Designing a nanobody against ribonuclease Sa

The chemical problem on bacterial guanyl-specific ribonuclease Sa is one of mixed surfaces. The site combines isoleucines and a tyrosine, which offer nonpolar packing, with a glycine-containing turn and several charged side chains. A binder has to cover the greasy parts while replacing the hydrogen bonds that polar groups give up when water leaves.

The target sequence: MKLITKGFSLLLSSLTLIGLSPLAEGKATFQPITEETGTTITAQRQMSTLPINQLPREAQITINLIYKGGPFPYRQDGTIFRNREKRLPPAPVGYYREYTVPTPGSPNRGARRLVTGQGNEIYYTGDHYRSFVRVQ

The starting nanobody: EVQLQASGGGLVQPGGSLRLSCAASGISILFARMSWYRQAPGKQREVVATIAIANNIKYQDSVEGRFTISRDMAKNTVYLQMNSLKPEDTAVYFCNANKRSEGEEEYWGQGTQVTVSS

The two are predicted to dock like this:
Amino acid sequence: MKLITKGFSLLLSSLTLIGLSPLAEGKATFQPITEETGTTITAQRQMSTLPINQLPREAQITINLIYKGGPFPYRQDGTIFRNREKRLPPAPVGYYREYTVPTPGSPNRGARRLVTGQGNEIYYTGDHYRSFVRVQ
Amino acid sequence: EVQLQASGGGLVQPGGSLRLSCAASGISILFARMSWYRQAPGKQREVVATIAIANNIKYQDSVEGRFTISRDMAKNTVYLQMNSLKPEDTAVYFCNANKRSEGEEEYWGQGTQVTVSS
């Protein structure tokens, strides 16, 4: 007769490998946490981070413009980012602003963005706000 | 370890000028809202000037037009140019960095004394 392991069962470490790798192209990945007690895993630990020098060059240039306060190449730059899908930490409307990261050769603004917070946070997305990495 | 080294205080006559410096180490001022605070004897510490991302600058009303906050990213240093100093500007001045990560990280420098006296 095998015993009932003490409420264990939950999080099989199938969070093994794959989608866990941080991606330099700005896709955020959650770092998996394995609970040895079988307790509820904390779902959101931290956002993936990238140093400035590992961002695309156009993002680095855009960060410099943001720091200077402009001028910006697109009329949408510096407008409010509302964080409606709540992928960034909760904050009042107006806390976040968005900026275009130009995609070379693109006839439009592309999918690359920087988002800033009033606490000087900088986030990067390569997929039009579907995922973020924090810039450090 | 984060350190904020404030300097440039001193004794000056009314109408004079001083320039305070805050050299940061262990933190990039790019990622922090940088502020100057002051505390006069017997008073609460109060914010004097703040500089944030996108060159978003705010001043306390009593210093606006006389004080200028600025920064030098190459030196990782924030400045407070204080002109037209008045006796009521006499205080210990503190540099402050506020960095938002998973929570709020706040760092304070040592104060530098500014005395405006005839």

Numbering runs sequentially along each chain, with no antibody scheme. Every structure here, and every gain, loss or tie, is a computational estimate and not a measurement.

In the starting model, the binder's CDR1 lays Leu30 on target Tyr67, and Phe31 on target Ile52, Ile122, Val135 and Gln136. From CDR2, Ile53 packs on target Ile66, Thr116, Asn120 and Ile122. Binder residues 30, 32 and 53 all make backbone hydrogen bonds to target Asn120. Framework Arg71 and Met73 also cover target Tyr67, while Arg100 of CDR3 lies against target Glu121. Each round mutates the current lead and is judged against it.

For N56R, in CDR2, the model expects binding to rise. Binder Asn56 has no steady contact, whereas the longer arginine brushes target Gly117 and Gln118. Extra reach may help, though such light contact is a thin explanation. This variant becomes the current lead.

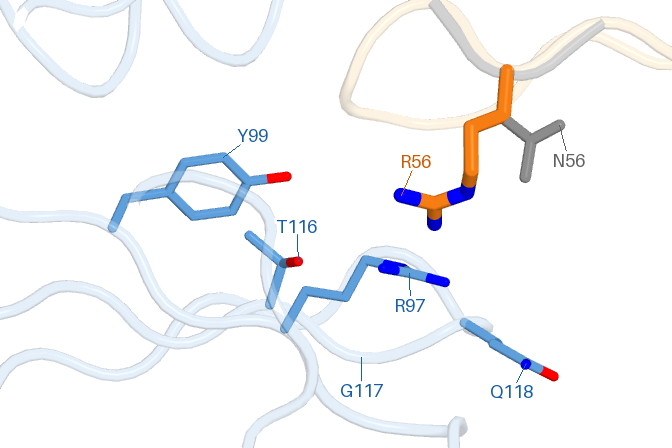
N56R near target Arg97, Tyr99, Gly117 and Gln118, with the old side chain gray, the new one orange and target residues blue. The close-ups each come from a single predicted structure, whose polar contacts are dashed; a bond that most other predictions lack is treated as absent in the text.

T50P/N55S/R100S/E106W is predicted to impair binding severely, and no reliable pose emerges. In the lead, binder Asn55 packs on target Lys68 and Arg100 on target Gly119 and Glu121, while Thr50 and Glu106 have no lasting contact. The serines may remove useful packing and proline may strain a strand, but the four effects cannot be separated.

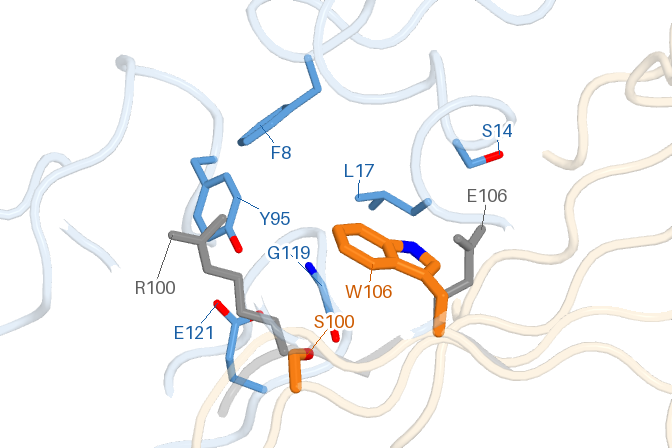
R100S and E106W laid onto the earlier pose, with target residues including Tyr95, Gly119 and Glu121.

A32T, in CDR1, is expected to make a poorer binder than the current lead. The backbone hydrogen bond to target Asn120 survives, but the pose shifts and binder Arg100 comes off target Gly119. A branched side chain may fit awkwardly where the main chain does the work.

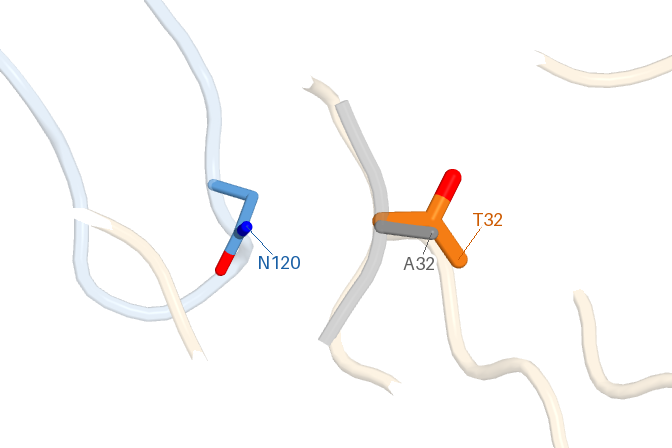
A32T beside target Asn120.

For K58Y, in CDR2, the computed verdict on binding is neutral. The pose moves, but neither lysine nor tyrosine holds a contact with the target, so the ring apparently has nothing to pack against. The lead keeps Lys58.

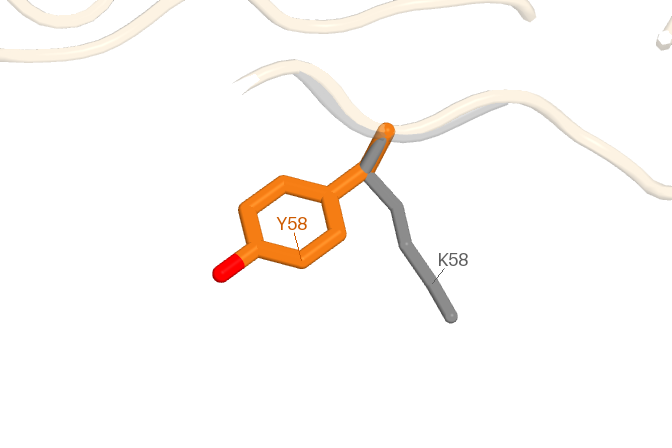
K58Y, with no target residue close enough to be drawn.

The K99N variant, changed in CDR3, is predicted to bind far less strongly. Binder Lys99 only grazes target Gly119, yet with asparagine the model cannot place the nanobody confidently. That contact does not account for so large a loss, and the lysine may instead support the loop's shape.

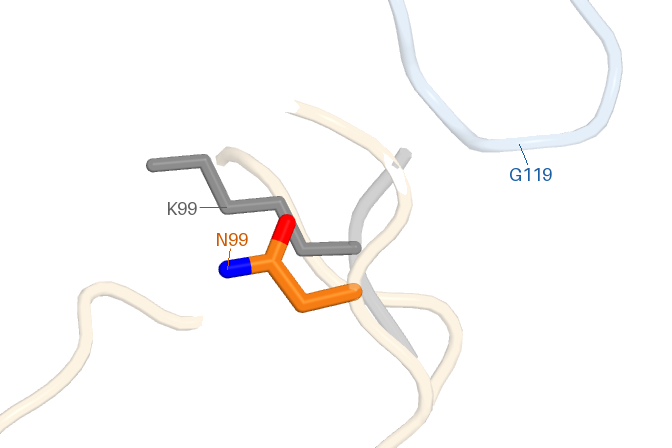
K99N beside target Gly119.

With R33N, in CDR1, the model expects binding to fall sharply. Binder Arg33 lightly touches the target's turn at Gln118, Gly119 and Asn120, and the asparagine variant has no dependable pose. Length or positive charge may matter here more than those faint contacts suggest.

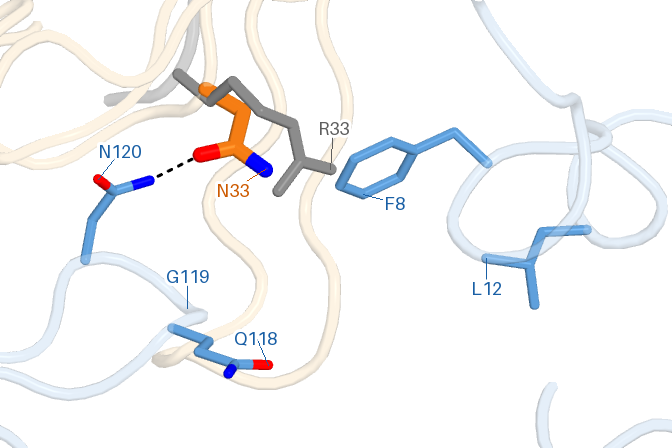
R33N with target residues including Gln118, Gly119 and Asn120.

E102S, in CDR3, is predicted to weaken binding. Binder Glu102 forms a salt bridge with target Arg134, while the short, uncharged serine finds no steady partner. Binder Arg100 also loses its packing on target Gly119. The charge pair plausibly helps hold this loop down, and Glu102 stays.

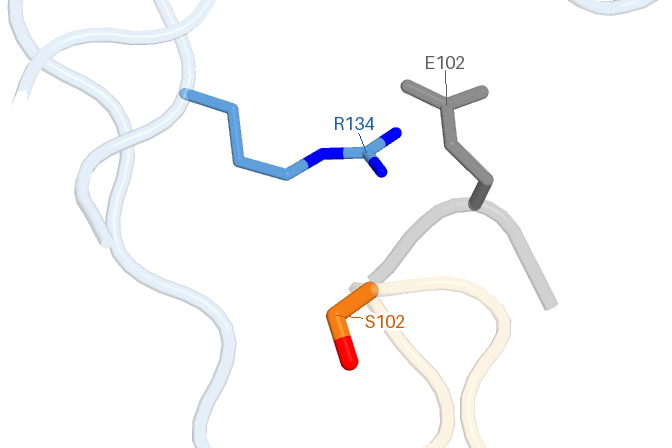
E102S near target Arg134.

R56D is modelled as a poorer binder than the current lead. The aspartate loses the arginine's light touch on target Gly117 and Gln118, and the pose shifts. With it go the main-chain hydrogen bond from binder Ala54 to target Ile66 and the packing of binder Arg100 on target Gly119. Target Arg97 is nearby, but an opposite charge is apparently no substitute for reach.

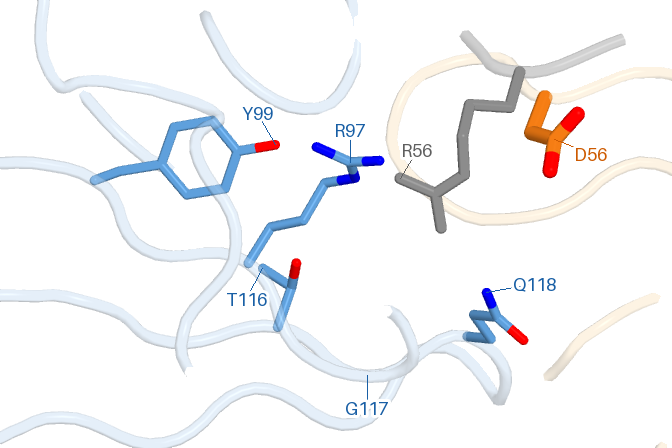
R56D near target Arg97, Tyr99, Gly117 and Gln118.

For F31D/A32V/R33K/T50I, the predicted effect on binding is strongly unfavorable, with no trustworthy pose. Putting a carboxylate where binder Phe31 meets target Ile52, Ile122 and Val135 is the obvious suspect, since burying a charge is costly. But binder residues 32 and 33, beside the target's turn, change too, as does the noncontacting Thr50, so the blame remains shared.

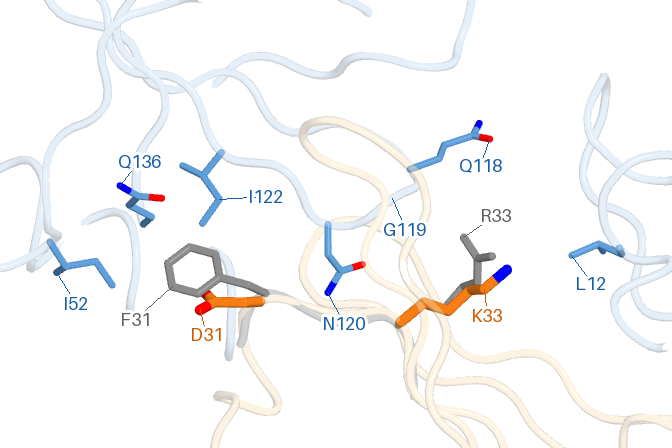
F31D and R33K laid onto the earlier pose, with target residues including Ile52, Gln118, Asn120 and Ile122.

The I53L variant is predicted to bind more strongly. Leucine keeps the isoleucine's packing on target Ile66, Thr116, Asn120 and Ile122, and its backbone hydrogen bond to Asn120. The pose adjusts, so that binder Met73 gains a backbone hydrogen bond to target Tyr67 while binder Arg100 leaves target Gly119. Moving the branch one carbon outward may let the side chain seat better. Leu53 joins Arg56 in the current lead.

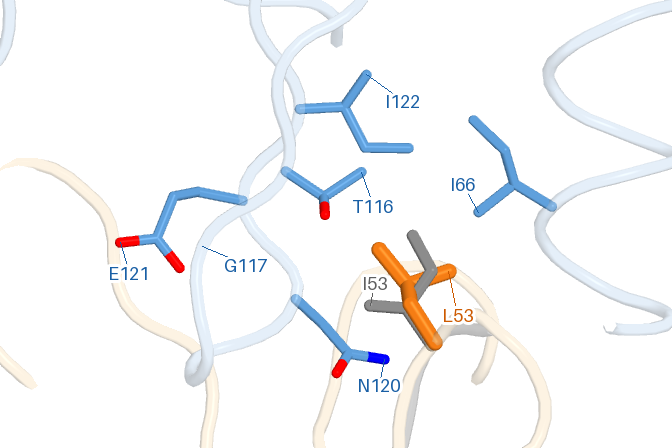
I53L among target Ile66, Thr116, Asn120 and Ile122.

For N55R/R56N/K99R/R100K, the model expects binding to fall. Binder Arg55 now packs on target Lys68 and Gly69, which asparagine only skimmed, and position 99 still just brushes target Gly119. Binder Lys100 gives up the arginine's hydrogen bond to target Tyr95 but makes backbone bonds to Gly119 and Arg134. In the lead, binder Arg56 packs on target Arg97 despite their like charges and hydrogen-bonds to target Tyr99, and Asn56 does neither. The pose shifts and the bond from binder Ala54 to target Ile66 breaks. Losing Arg56 is a plausible cause, though it is not isolated here.

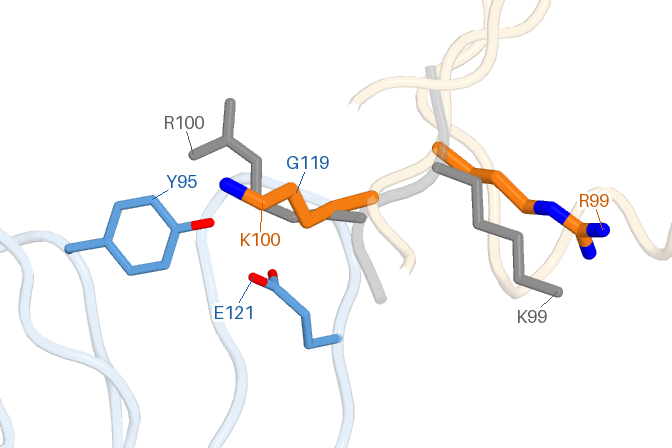
R100K and K99R near target Tyr95, Gly119 and Glu121.

R100V is predicted to impair binding greatly. Binder Arg100 hydrogen-bonds to target Tyr95 and packs on target Glu121, and with valine there is no convincing pose. In this background, the long polar side chain seems to help anchor CDR3.

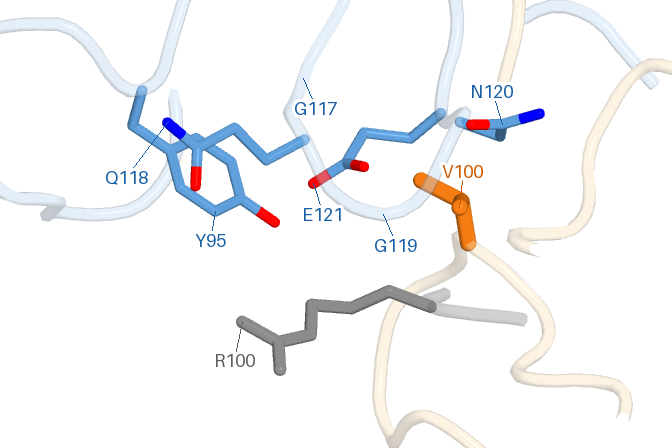
R100V laid onto the earlier pose, near target Tyr95, Gly119 and Glu121.

R33K/N98K/R100V/E104I is expected to make a better binder than the current lead. Binder Val100 packs on target Gly119 and Glu121 and makes a backbone hydrogen bond to target Arg134, with the Tyr95 bond gone. Binder Lys33 trades the arginine's hydrogen bond to the target's Gln118 backbone for light contact with the turn. Position 98 barely reaches target Gly119 before or after, and position 104 stays clear of the target. Since valine alone fares so badly, its fit appears to depend on one or more of its companions, though the contacts do not say which. All four mutations enter the lead.

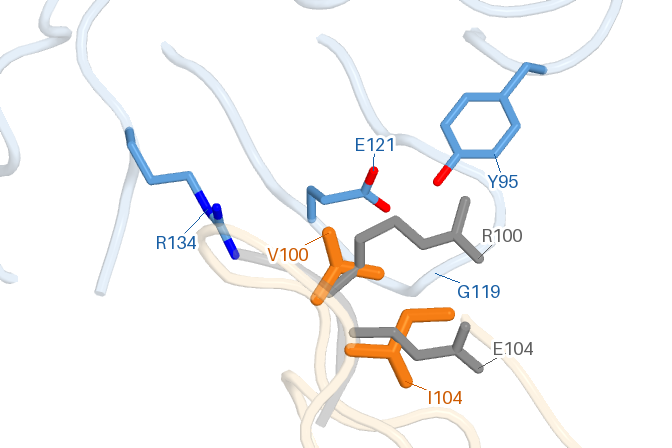
R100V and E104I, with target Tyr95, Gly119, Glu121 and Arg134.

For L30F, the computed call on binding is strongly unfavorable. Phenylalanine packs on target Ile63, Tyr67 and Ile122 just as leucine does, but the pose shifts. Two backbone hydrogen bonds disappear, from binder residue 30 to target Asn120 and from binder Val100 to target Arg134. The ring is probably too bulky to let the main chain settle.

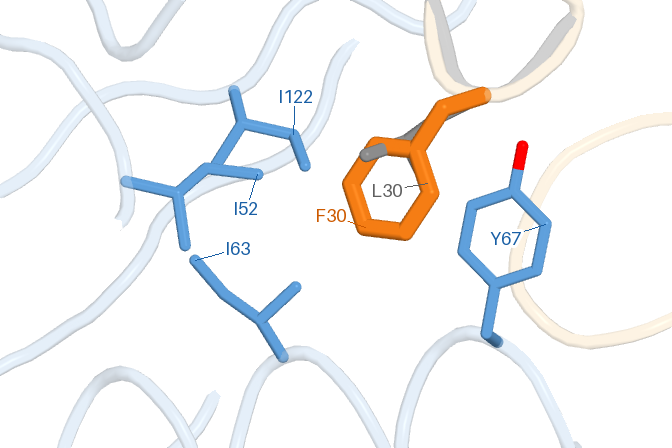
L30F among target Ile52, Ile63, Tyr67 and Ile122.

The A32F/K33Y/A54W/V100T variant is predicted to bind far less strongly, and the model finds no secure placement. Binder Ala32 and Ala54 make backbone bonds to target Asn120 and Ile66, where large rings could prevent close approach. The changes at binder Lys33 and Val100, both against the target's turn, may contribute too.

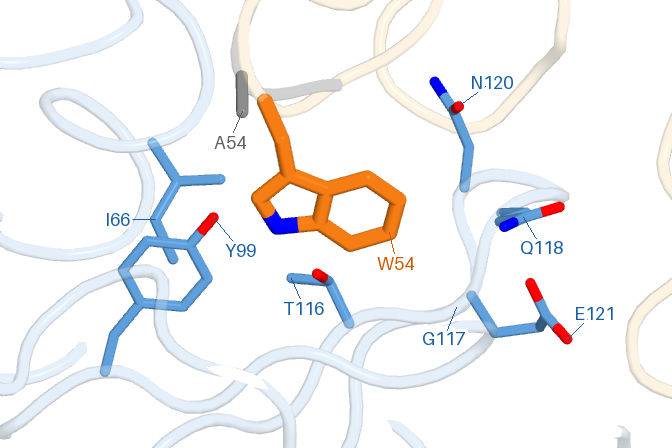
A54W laid onto the earlier pose, with target residues including Ile66, Tyr99, Thr116 and Asn120.

With L53G, the model expects binding to drop steeply. The leucine's packing on target Ile66, Thr116, Asn120 and Ile122 vanishes along with its backbone bond. The nanobody adopts a different pose, with Gly53 merely brushing target Ile52, Ile63, Asn64 and Tyr67. A nonpolar side chain here seems to fix how the whole binder sits.

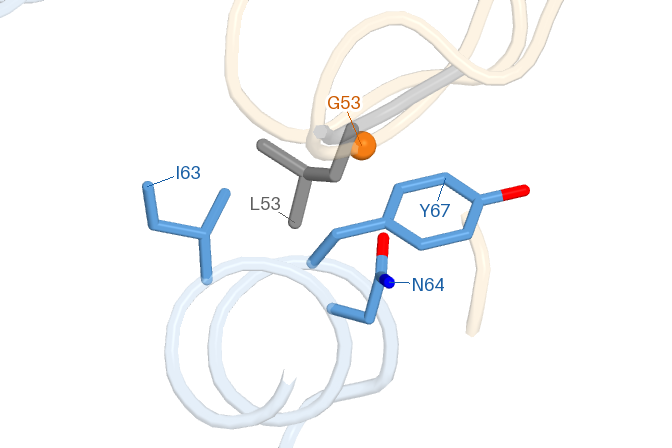
L53G near target Ile63, Asn64 and Tyr67.

S28N, in CDR1, is predicted to make no difference to binding. Neither residue keeps a contact with the target, and although the pose shifts and binder Leu30 slips off target Ile63, there is no apparent cost. The lead keeps Ser28.

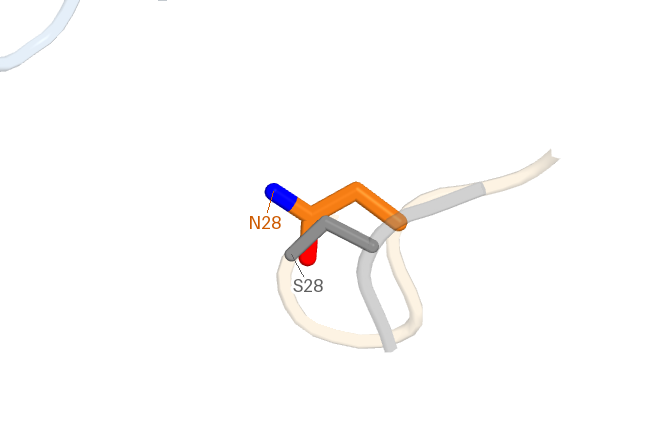
S28N, with no target residue near enough to be drawn.

The best design overall is R33K/I53L/N56R/N98K/R100V/E104I, predicted to bind far better than the start and with a confidently modelled interface.

Its sequence: EVQLQASGGGLVQPGGSLRLSCAASGISILFAKMSWYRQAPGKQREVVATIALANRIKYQDSVEGRFTISRDMAKNTVYLQMNSLKPEDTAVYFCNAKKVSEGIEEYWGQGTQVTVSS

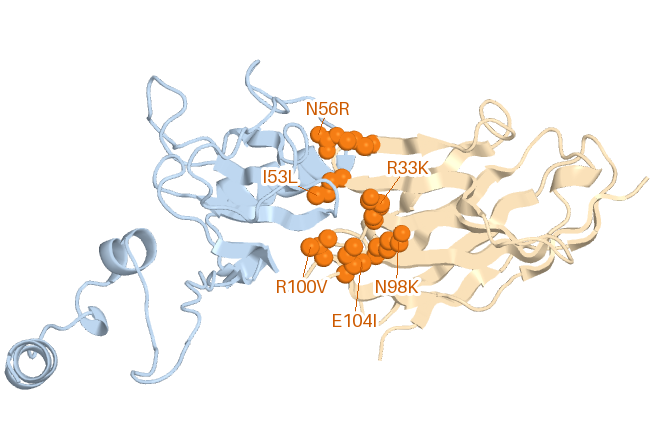
The final complex, with the target pale blue, the binder pale orange and side chains that differ from the start as orange spheres.

The predictions favor a nonpolar core fitted closely enough to preserve backbone hydrogen bonds. On the binder, that means leucine at 30 against target Ile63, Tyr67 and Ile122, leucine at 53 against Ile66, Thr116 and Ile122, and the retained Phe31 against Ile52 and Val135, with Arg71 and Met73 covering Tyr67. Small residues at 32 and 54 appear to suit the close approach to target Asn120 and Ile66.

Around that core, the predictions favor long, basic side chains at binder positions 33, 56 and 99, even with target Arg97 close to 56. Glutamate is preferred to serine at 102, although its salt bridge is not a steady feature of the final model. Position 100 takes arginine, or valine when accompanied by the changes at 33, 98 and 104. The substitutions tried at 28 and 58 gain nothing. The changes to avoid are a ring at 30, a branched residue at 32, glycine at 53, and short polar residues at 33, 56 or 99.